# Mutations in an antibody Fv against a bacterial heavy-metal-associated domain-containing protein

Target, a bacterial heavy-metal-associated domain-containing protein: MSKVFLQVEGMSCGSCVKHVTKALNEVPGVDDVAVDLDAGRATVEGSADASALTEALKDAGYPATVDDSVRPA

Starting Fv, with VH and VL each numbered sequentially: VH: EVQLQQSGAELVKPGASVKISCKASGYTFTSYWMNWVKQSRGKSLEWIGYIAPRLDSTNYNQRFKGKATLTVDKSSSTAYIQLNSLTSEDSAVYYCARGLVDYDRPMDYWGQGTSVTVSS VL: DIVMTQTTSSLSASLGDRVTISCRASQDIDKHLNWYQQKPDGTVKLLLYYTSNLHSGVPSRFSGSGSGTDYSLTISNLEPEDIATYYCQQGDWPPYTFGGGTKLEIK

This is the structural model for those sequences.
Amino acid sequence: MSKVFLQVEGMSCGSCVKHVTKALNEVPGVDDVAVDLDAGRATVEGSADASALTEALKDAGYPATVDDSVRPA
Amino acid sequence: EVQLQQSGAELVKPGASVKISCKASGYTFTSYWMNWVKQSRGKSLEWIGYIAPRLDSTNYNQRFKGKATLTVDKSSSTAYIQLNSLTSEDSAVYYCARGLVDYDRPMDYWGQGTSVTVSS
Amino acid sequence: DIVMTQTTSSLSASLGDRVTISCRASQDIDKHLNWYQQKPDGTVKLLLYYTSNLHSGVPSRFSGSGSGTDYSLTISNLEPEDIATYYCQQGDWPPYTFGGGTKLEIK
């Protein structure tokens, strides 16, 4: 349904991309995950709550926040 | 130079709580994670958890959930561990260690350790 | 939890010797393996990270190797300051567990 943009700490190598992708894909409602290692960002498509996504990443060892780059008027 | 200075030894009674401080200097405190490690006398190192100061985000070894609480004070560049409901099994040396997030999370600088003794 | 095993708990060697300390993980950790030195006074220092990368200031006589589940630390040309306990630690998946340690003594 929508995209969630996440700023993710602790991604330093290709293994981190695999772990972040796995953790996010296990959250109910996730349709697609894209990880940008250089930017430290993950993009998640689907219906999953942003808080469920950040909690899954926290539990996997990847502190994250919702990237609120689109500002409401 | 990076330094991690821990608070002094604690002698406490069973059932009490203690709070150990770890004051960091020589680097940007919020750019690194802070780990805590336990070592009981004559035994191996046990990872307790870390705190990421920028987000106040913690990750705990399940064995220490409910026992340990990790916090930071960014304004003083100080990390804390609070240990609750102490028993003799909590008697140990506790280390803080800076986490390098590159190259798979090594702990590149360690504090001197804080001895906690829980008297019977 | 990933269990880290150092089967040798104590090791004696002579000055100038080459020693190898083994570490095994209970599952593949994809080279996410760190080594630490703890001196008798309790001081802990990082030696190696990601299996074989020397931390800043660590002498080149320390080297590491391994992959999958099997890793090792090699110390060439032992010196008196190498009297310590050596710990491996996996950094692949939390909790980030340590091995039991290998105490090195100089005879």

All structures and binding outcomes described here are predicted by computation, and none is measured experimentally.

## VH leucine 55 to tyrosine and VL aspartate 92 to tyrosine

With tyrosines at VH 55 in CDR-H2 and VL 92 in CDR-L3, the mutant is a poorer predicted binder than the starting Fv, which remains the parent sequence. Both mutations add aromatic bulk, and one removes a negative charge. Neither Fv can be placed reliably on the target, so contacts cannot explain the difference.

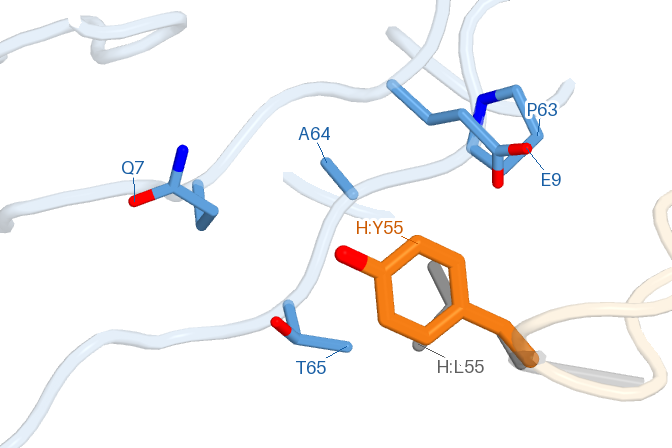
VH leucine 55 to tyrosine, with the old side chain in gray, the new one in orange, and target Gln7, Glu9, Pro63, Ala64 and Thr65 in blue. Throughout, dashed lines are the polar contacts of just the one model drawn; the text counts only contacts that most of the models share.

## VH tryptophan 33 to proline and VH tyrosine 103 to threonine

Proline at VH 33 in CDR-H1 and threonine at VH 103 in CDR-H3 give a poorer predicted binder. Two aromatic side chains are lost, and proline also removes a backbone hydrogen-bond donor. The binding geometry is uncertain before and after.

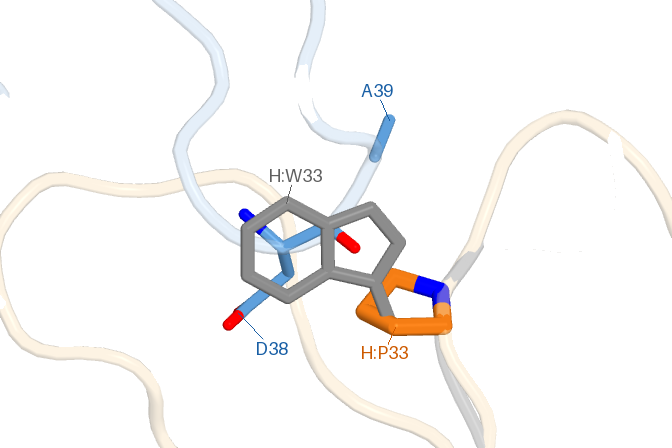
VH tryptophan 33 to proline near target Asp38 and Ala39, with the old binder superimposed on the new pose.

## VL aspartate 92 to methionine and VL tyrosine 96 to serine

This double mutant in CDR-L3 is a poorer predicted binder than the parent sequence. It trades a carboxylate for a flexible nonpolar chain, and a ring for a small polar group. Without a dependable model of either complex, the cause stays open.

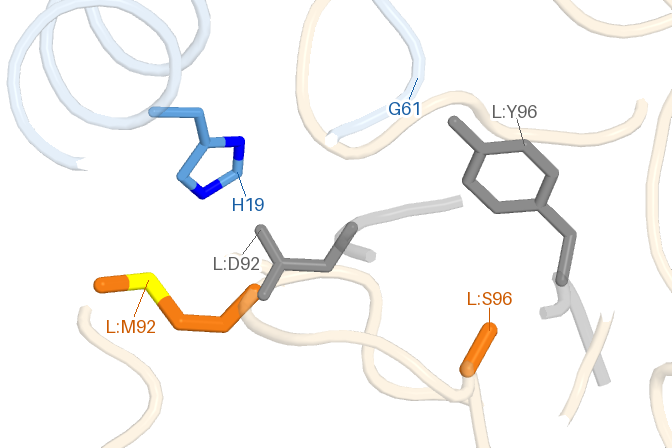
VL aspartate 92 to methionine and VL tyrosine 96 to serine, with target His19 and Gly61.

## VL tyrosine 96 to phenylalanine

Changing VL tyrosine 96 to phenylalanine alone yields a poorer predicted binder. Only the hydroxyl is removed, which suggests that this group is useful, although the placement of the Fv is too uncertain to identify a partner for it.

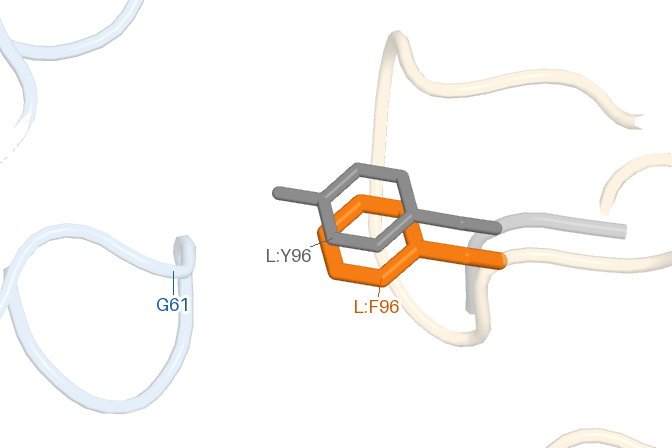
VL tyrosine 96 to phenylalanine, with target Gly61.

## VH serine 57 to threonine and VL aspartate 92 to glycine

The mutant combining threonine at VH 57 in CDR-H2 with glycine at VL 92 is a poorer predicted binder. One mutation adds a methyl branch, and the other deletes a charged side chain. No trustworthy interface emerges to distinguish their effects.

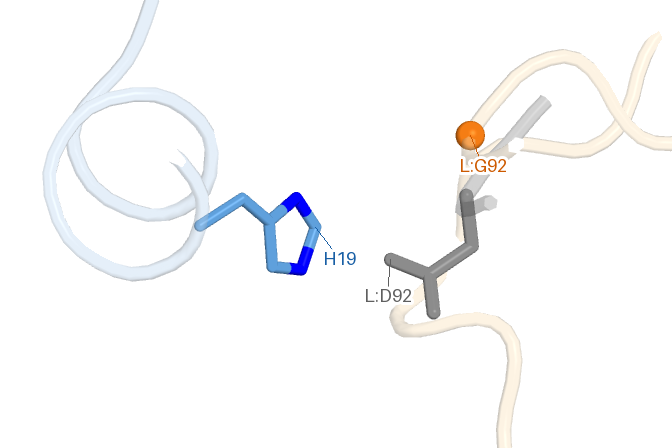
VL aspartate 92 to glycine, with target His19.

## VH tryptophan 33 to isoleucine and VL histidine 32 to valine

Isoleucine at VH 33 together with valine at VL 32 in CDR-L1 makes a poorer predicted binder. Both replace rings capable of hydrogen bonding with branched hydrocarbons, but the orientation on the target remains unresolved.

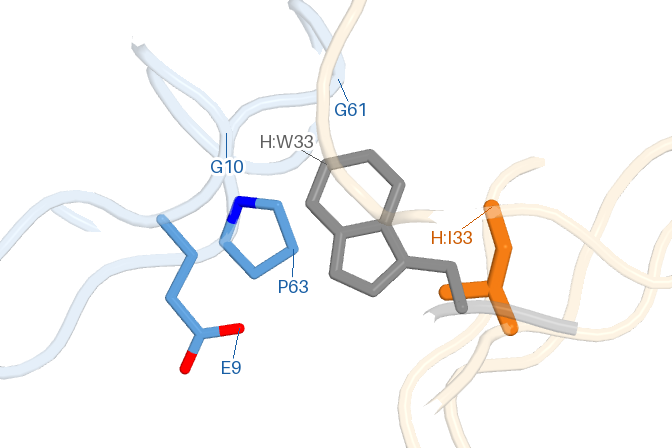
VH tryptophan 33 to isoleucine, with target Glu9, Gly10, Gly61 and Pro63.

## VH serine 57 to phenylalanine and VL histidine 32 to tryptophan

Carrying phenylalanine at VH 57 and tryptophan at VL 32, the Fv is a poorer predicted binder. Larger rings offer more surface to bury, yet here they produce no well-defined complex from which to infer a cause.

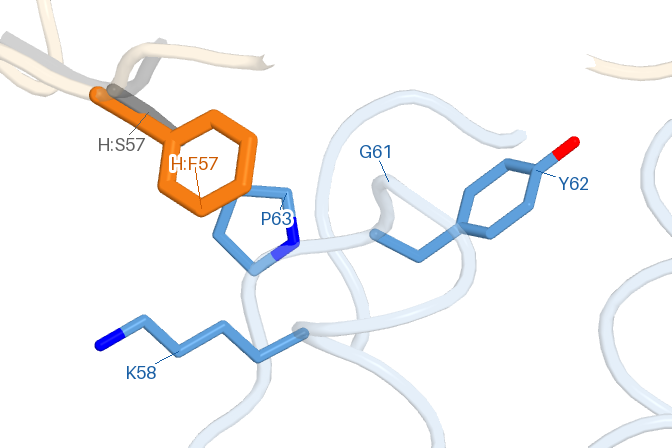
VH serine 57 to phenylalanine near target Lys58, Gly61, Tyr62 and Pro63, with the old binder superimposed on the new pose.

## VL proline 94 to isoleucine

Mutating VL proline 94 to isoleucine in CDR-L3 gives a predicted binder about as good as the parent sequence. The position stays nonpolar while losing its backbone constraint, and the binding mode is still undetermined. The mutation is not kept.

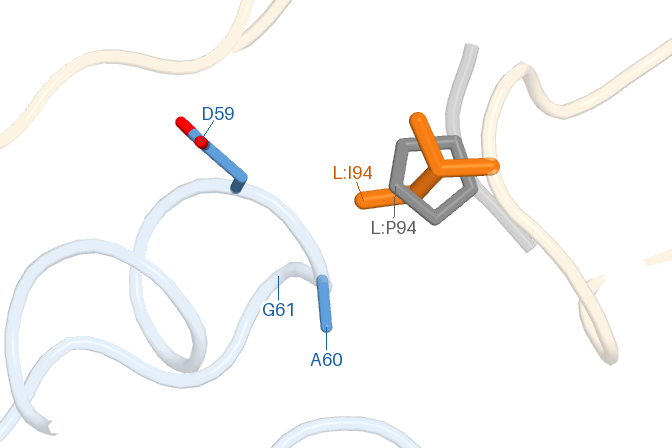
VL proline 94 to isoleucine, with target Asp59, Ala60 and Gly61.

## VH serine 57 to lysine

The single mutant with lysine at VH 57 is a poorer predicted binder. Like threonine and phenylalanine, lysine is larger than serine, so space may be limited here. No reliable contacts are available to check that inference, and the starting Fv remains the parent sequence.

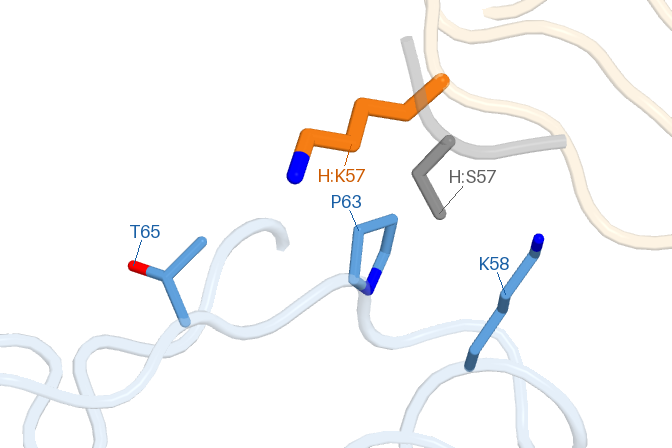
VH serine 57 to lysine, with target Lys58, Pro63 and Thr65.

## VH aspartate 102 to threonine and VL tryptophan 93 to tyrosine

Threonine at VH 102 in CDR-H3 and tyrosine at VL 93 in CDR-L3 make a better predicted binder, which becomes the parent sequence. The Fv now takes a well-defined position, with VH Thr102 resting against target Ser12 and VL Tyr93 against the helical target residues His19 and Ala60.

A neutral threonine may be easier to bury than aspartate, and tyrosine may fit the helical surface more readily than the larger tryptophan. Because the mutations arrive together, neither can be credited alone.

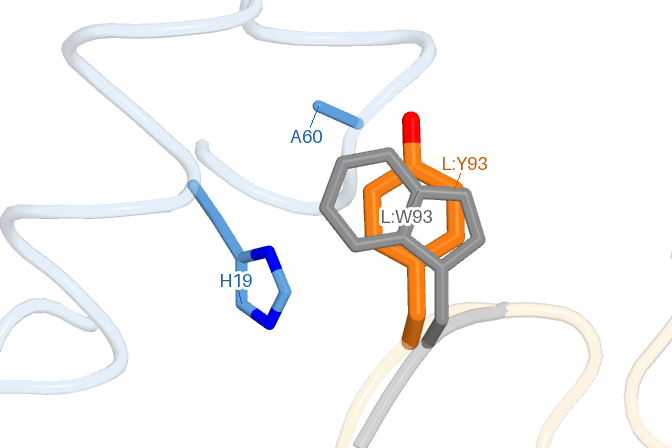
VL tryptophan 93 to tyrosine, with target His19 and Ala60.

## VH proline 53 to isoleucine

The mutant with isoleucine at VH 53 in CDR-H2 is a better predicted binder and is carried forward. Neither residue touches the target consistently, and elsewhere VL His32 loses both its hydrogen bond and its packing with target Ser15. The contacts therefore do not explain the gain. Removing proline may let the loop adopt a more suitable shape.

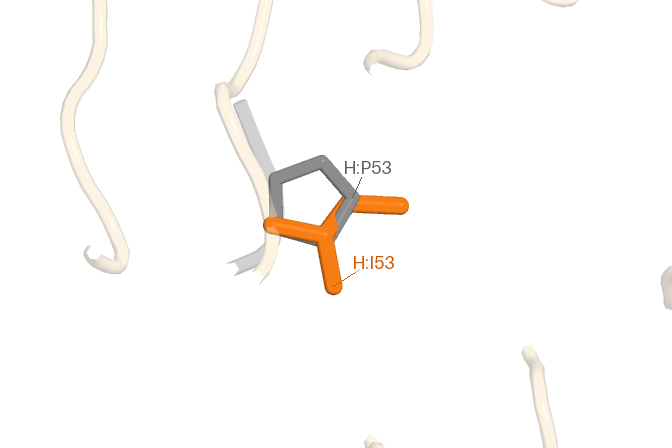
VH proline 53 to isoleucine, with no target residue near enough to be drawn.

## VH tryptophan 33 to tyrosine and VH aspartate 104 to proline

Introducing tyrosine at VH 33 and proline at VH 104 in CDR-H3 produces a better predicted binder, and both enter the parent sequence. VH Trp33 hydrogen-bonds to target Glu9 and lies against target Glu9, Gly10 and Pro63. Tyrosine keeps the hydrogen bond but packs only with Pro63. VH 104 has no persistent target contact in either form.

Nearby, VH Tyr103 gains a main-chain to main-chain hydrogen bond with target Gly10, while VH Arg105 loses its bond to that backbone. VH Tyr50 exchanges a hydrogen bond to the backbone of target Gly61 for packing with target Pro63. VH Val101 now meets target Glu9, and VH Leu55 leaves target Ala64. Proline may stiffen CDR-H3 in a shape that pairs with the target loop, but its effect cannot be separated from that of the tyrosine.

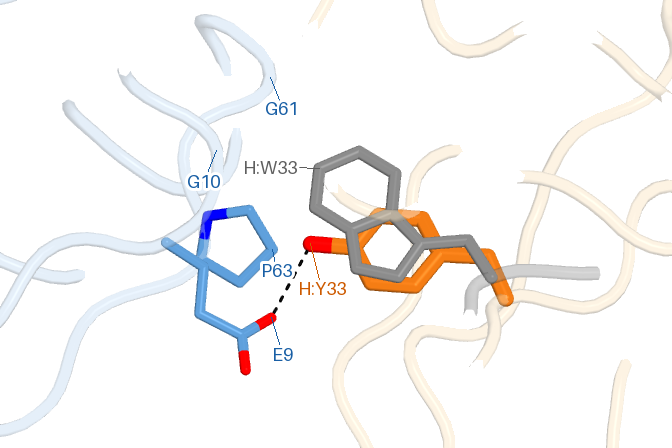
VH tryptophan 33 to tyrosine, with target Glu9, Gly10, Gly61 and Pro63.

## VH threonine 58 to tyrosine and VL aspartate 30 to threonine

With tyrosine at VH 58 in CDR-H2 and threonine at VL 30 in CDR-L1, the mutant is a poorer predicted binder and is set aside. Either residue at VH 58 only grazes target Lys58. VL Thr30 retains the aspartate's packing with target Ser15 and adds a hydrogen bond to it.

VH Tyr33 and Thr102 gain packing with target Glu9 and Ser12, respectively, while VH Leu55 loses contact with target Thr65. These changes do not readily account for the outcome, and they show that an added hydrogen bond need not improve a prediction.

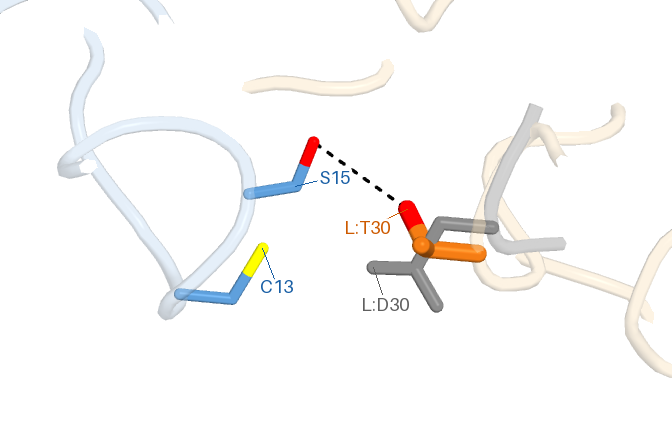
VL aspartate 30 to threonine, with target Cys13 and Ser15.

## VH serine 57 to asparagine and VL proline 94 to asparagine

Asparagines at VH 57 and VL 94 give a far poorer predicted binder, and neither is retained. In the parent sequence, VH Ser57 sits against target Pro63, and VL Pro94 against target Ala60 and Gly61. The mutant no longer has a dependable position on the target.

These small or nonpolar target residues have no side-chain partners for an amide, so burying asparagine may be costly. That would fit the earlier tolerance of isoleucine at VL 94, although either mutation could be responsible.

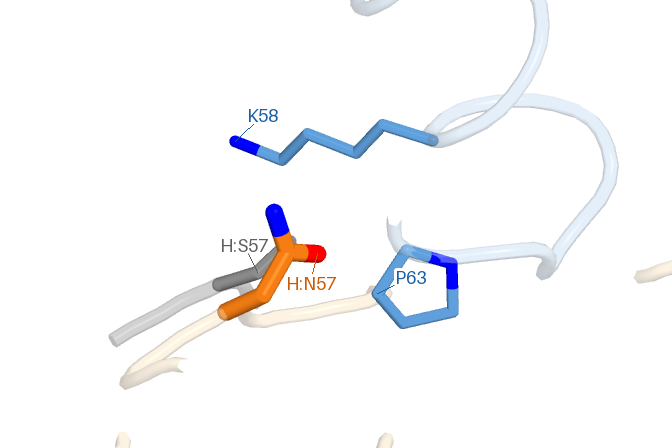
VH serine 57 to asparagine, with target Lys58 and Pro63.

## VH arginine 54 to glutamate

Changing VH arginine 54 to glutamate in CDR-H2 leaves a comparable predicted binder, and the parent sequence keeps its arginine. VH Arg54 forms a salt bridge with target Glu9, whereas glutamate makes no lasting target contact. VH Asn59 meanwhile gains a hydrogen bond to the backbone of target Asp59. The new bond may compensate, or the salt bridge may contribute little, as is common for ion pairs exposed to water.

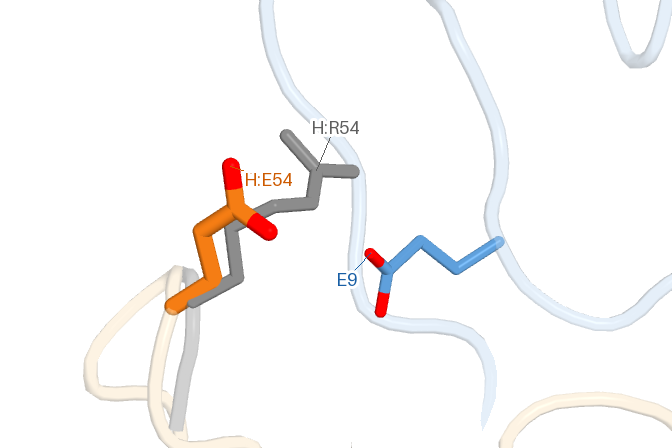
VH arginine 54 to glutamate, with target Glu9.

## VH leucine 100 to histidine and VL glycine 91 to valine

The mutant pairing histidine at VH 100 in CDR-H3 with valine at VL 91 in CDR-L3 is a better predicted binder, and both mutations are kept. Neither position engages the target steadily, before or after. However, the backbone of VL Asp92 gains a hydrogen bond to target His19, and VH Tyr33 gains packing with target Glu9. VH Tyr50 and Leu55 lose their contacts with target Pro63 and Thr65, respectively.

The benefit appears indirect. Valine is more constrained than glycine and may orient the neighboring VL Asp92, although the histidine could matter as much.

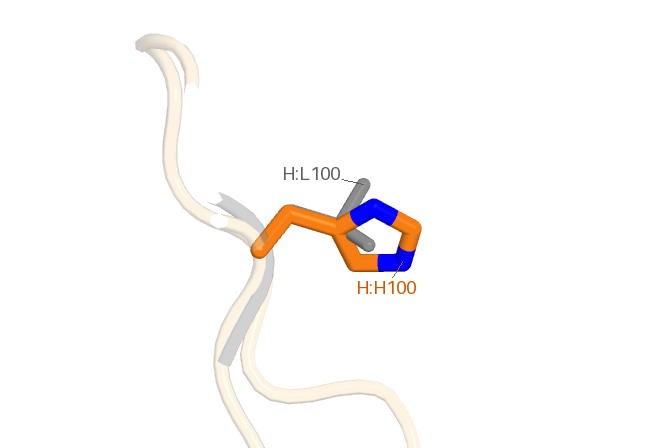
VH leucine 100 to histidine, with no target residue near enough to be drawn.

## The final Fv and what the target favors

The best design overall is a far better predicted binder than the starting Fv and has a confidently modelled interface. It carries VH Tyr33, Ile53, His100, Thr102 and Pro104, together with VL Val91 and Tyr93.

Final Fv: VH: EVQLQQSGAELVKPGASVKISCKASGYTFTSYYMNWVKQSRGKSLEWIGYIAIRLDSTNYNQRFKGKATLTVDKSSSTAYIQLNSLTSEDSAVYYCARGHVTYPRPMDYWGQGTSVTVSS VL: DIVMTQTTSSLSASLGDRVTISCRASQDIDKHLNWYQQKPDGTVKLLLYYTSNLHSGVPSRFSGSGSGTDYSLTISNLEPEDIATYYCQQVDYPPYTFGGGTKLEIK

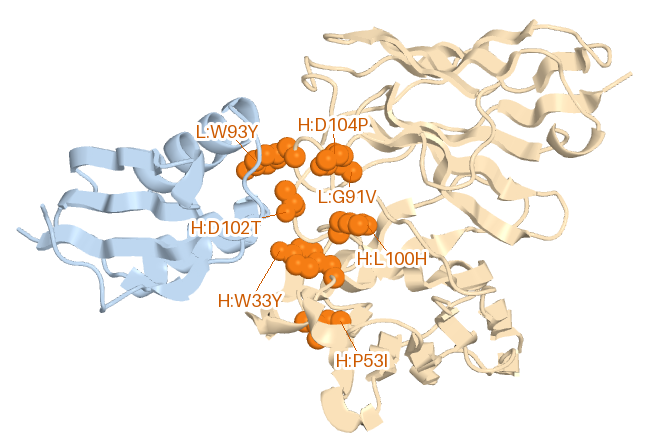
The whole final complex, with the target in pale blue, the binder in pale orange and the side chains that differ from the start as orange spheres.

The predictions favor a binder whose CDR-H3 lies across two target loops. VH Tyr103 hydrogen-bonds through its main chain to target Gly10 and Ser12, nestles against target Cys16 and Tyr62, and joins VH Arg105 in bonding to the backbone of target Gly61. Beside it, a small neutral threonine at VH 102 appears to suit target Ser12. Target Glu9 is met by an aromatic hydrogen-bond donor, VH Tyr33, and by the aliphatic VH Leu55 and Val101. Its salt bridge with VH Arg54 seems dispensable.

Around target Pro63, the models favor small residues at VH 52 and 57 alongside VH Leu55, while VH Asn59 bonds to the backbone of target Lys58. On the helical surface, VL Asp92 supplies hydrogen bonds to target Ser15 and His19, and VL Asp30 also touches Ser15. The aromatic VL Tyr93 and nonpolar VL Pro94 together cover target His19, Ala60 and Gly61. Positions without direct contacts also deserve attention, most clearly VH 53, perhaps because they set loop shape.

In the starting background, the predictions disfavor lysine at VH 57 and loss of the VL Tyr96 hydroxyl. On the less direct evidence of double mutants, they also argue against enlarging VH Ser57 in other ways, replacing VL Asp92, removing the rings at VH 33 and 103, and especially placing asparagines at both VH 57 and VL 94.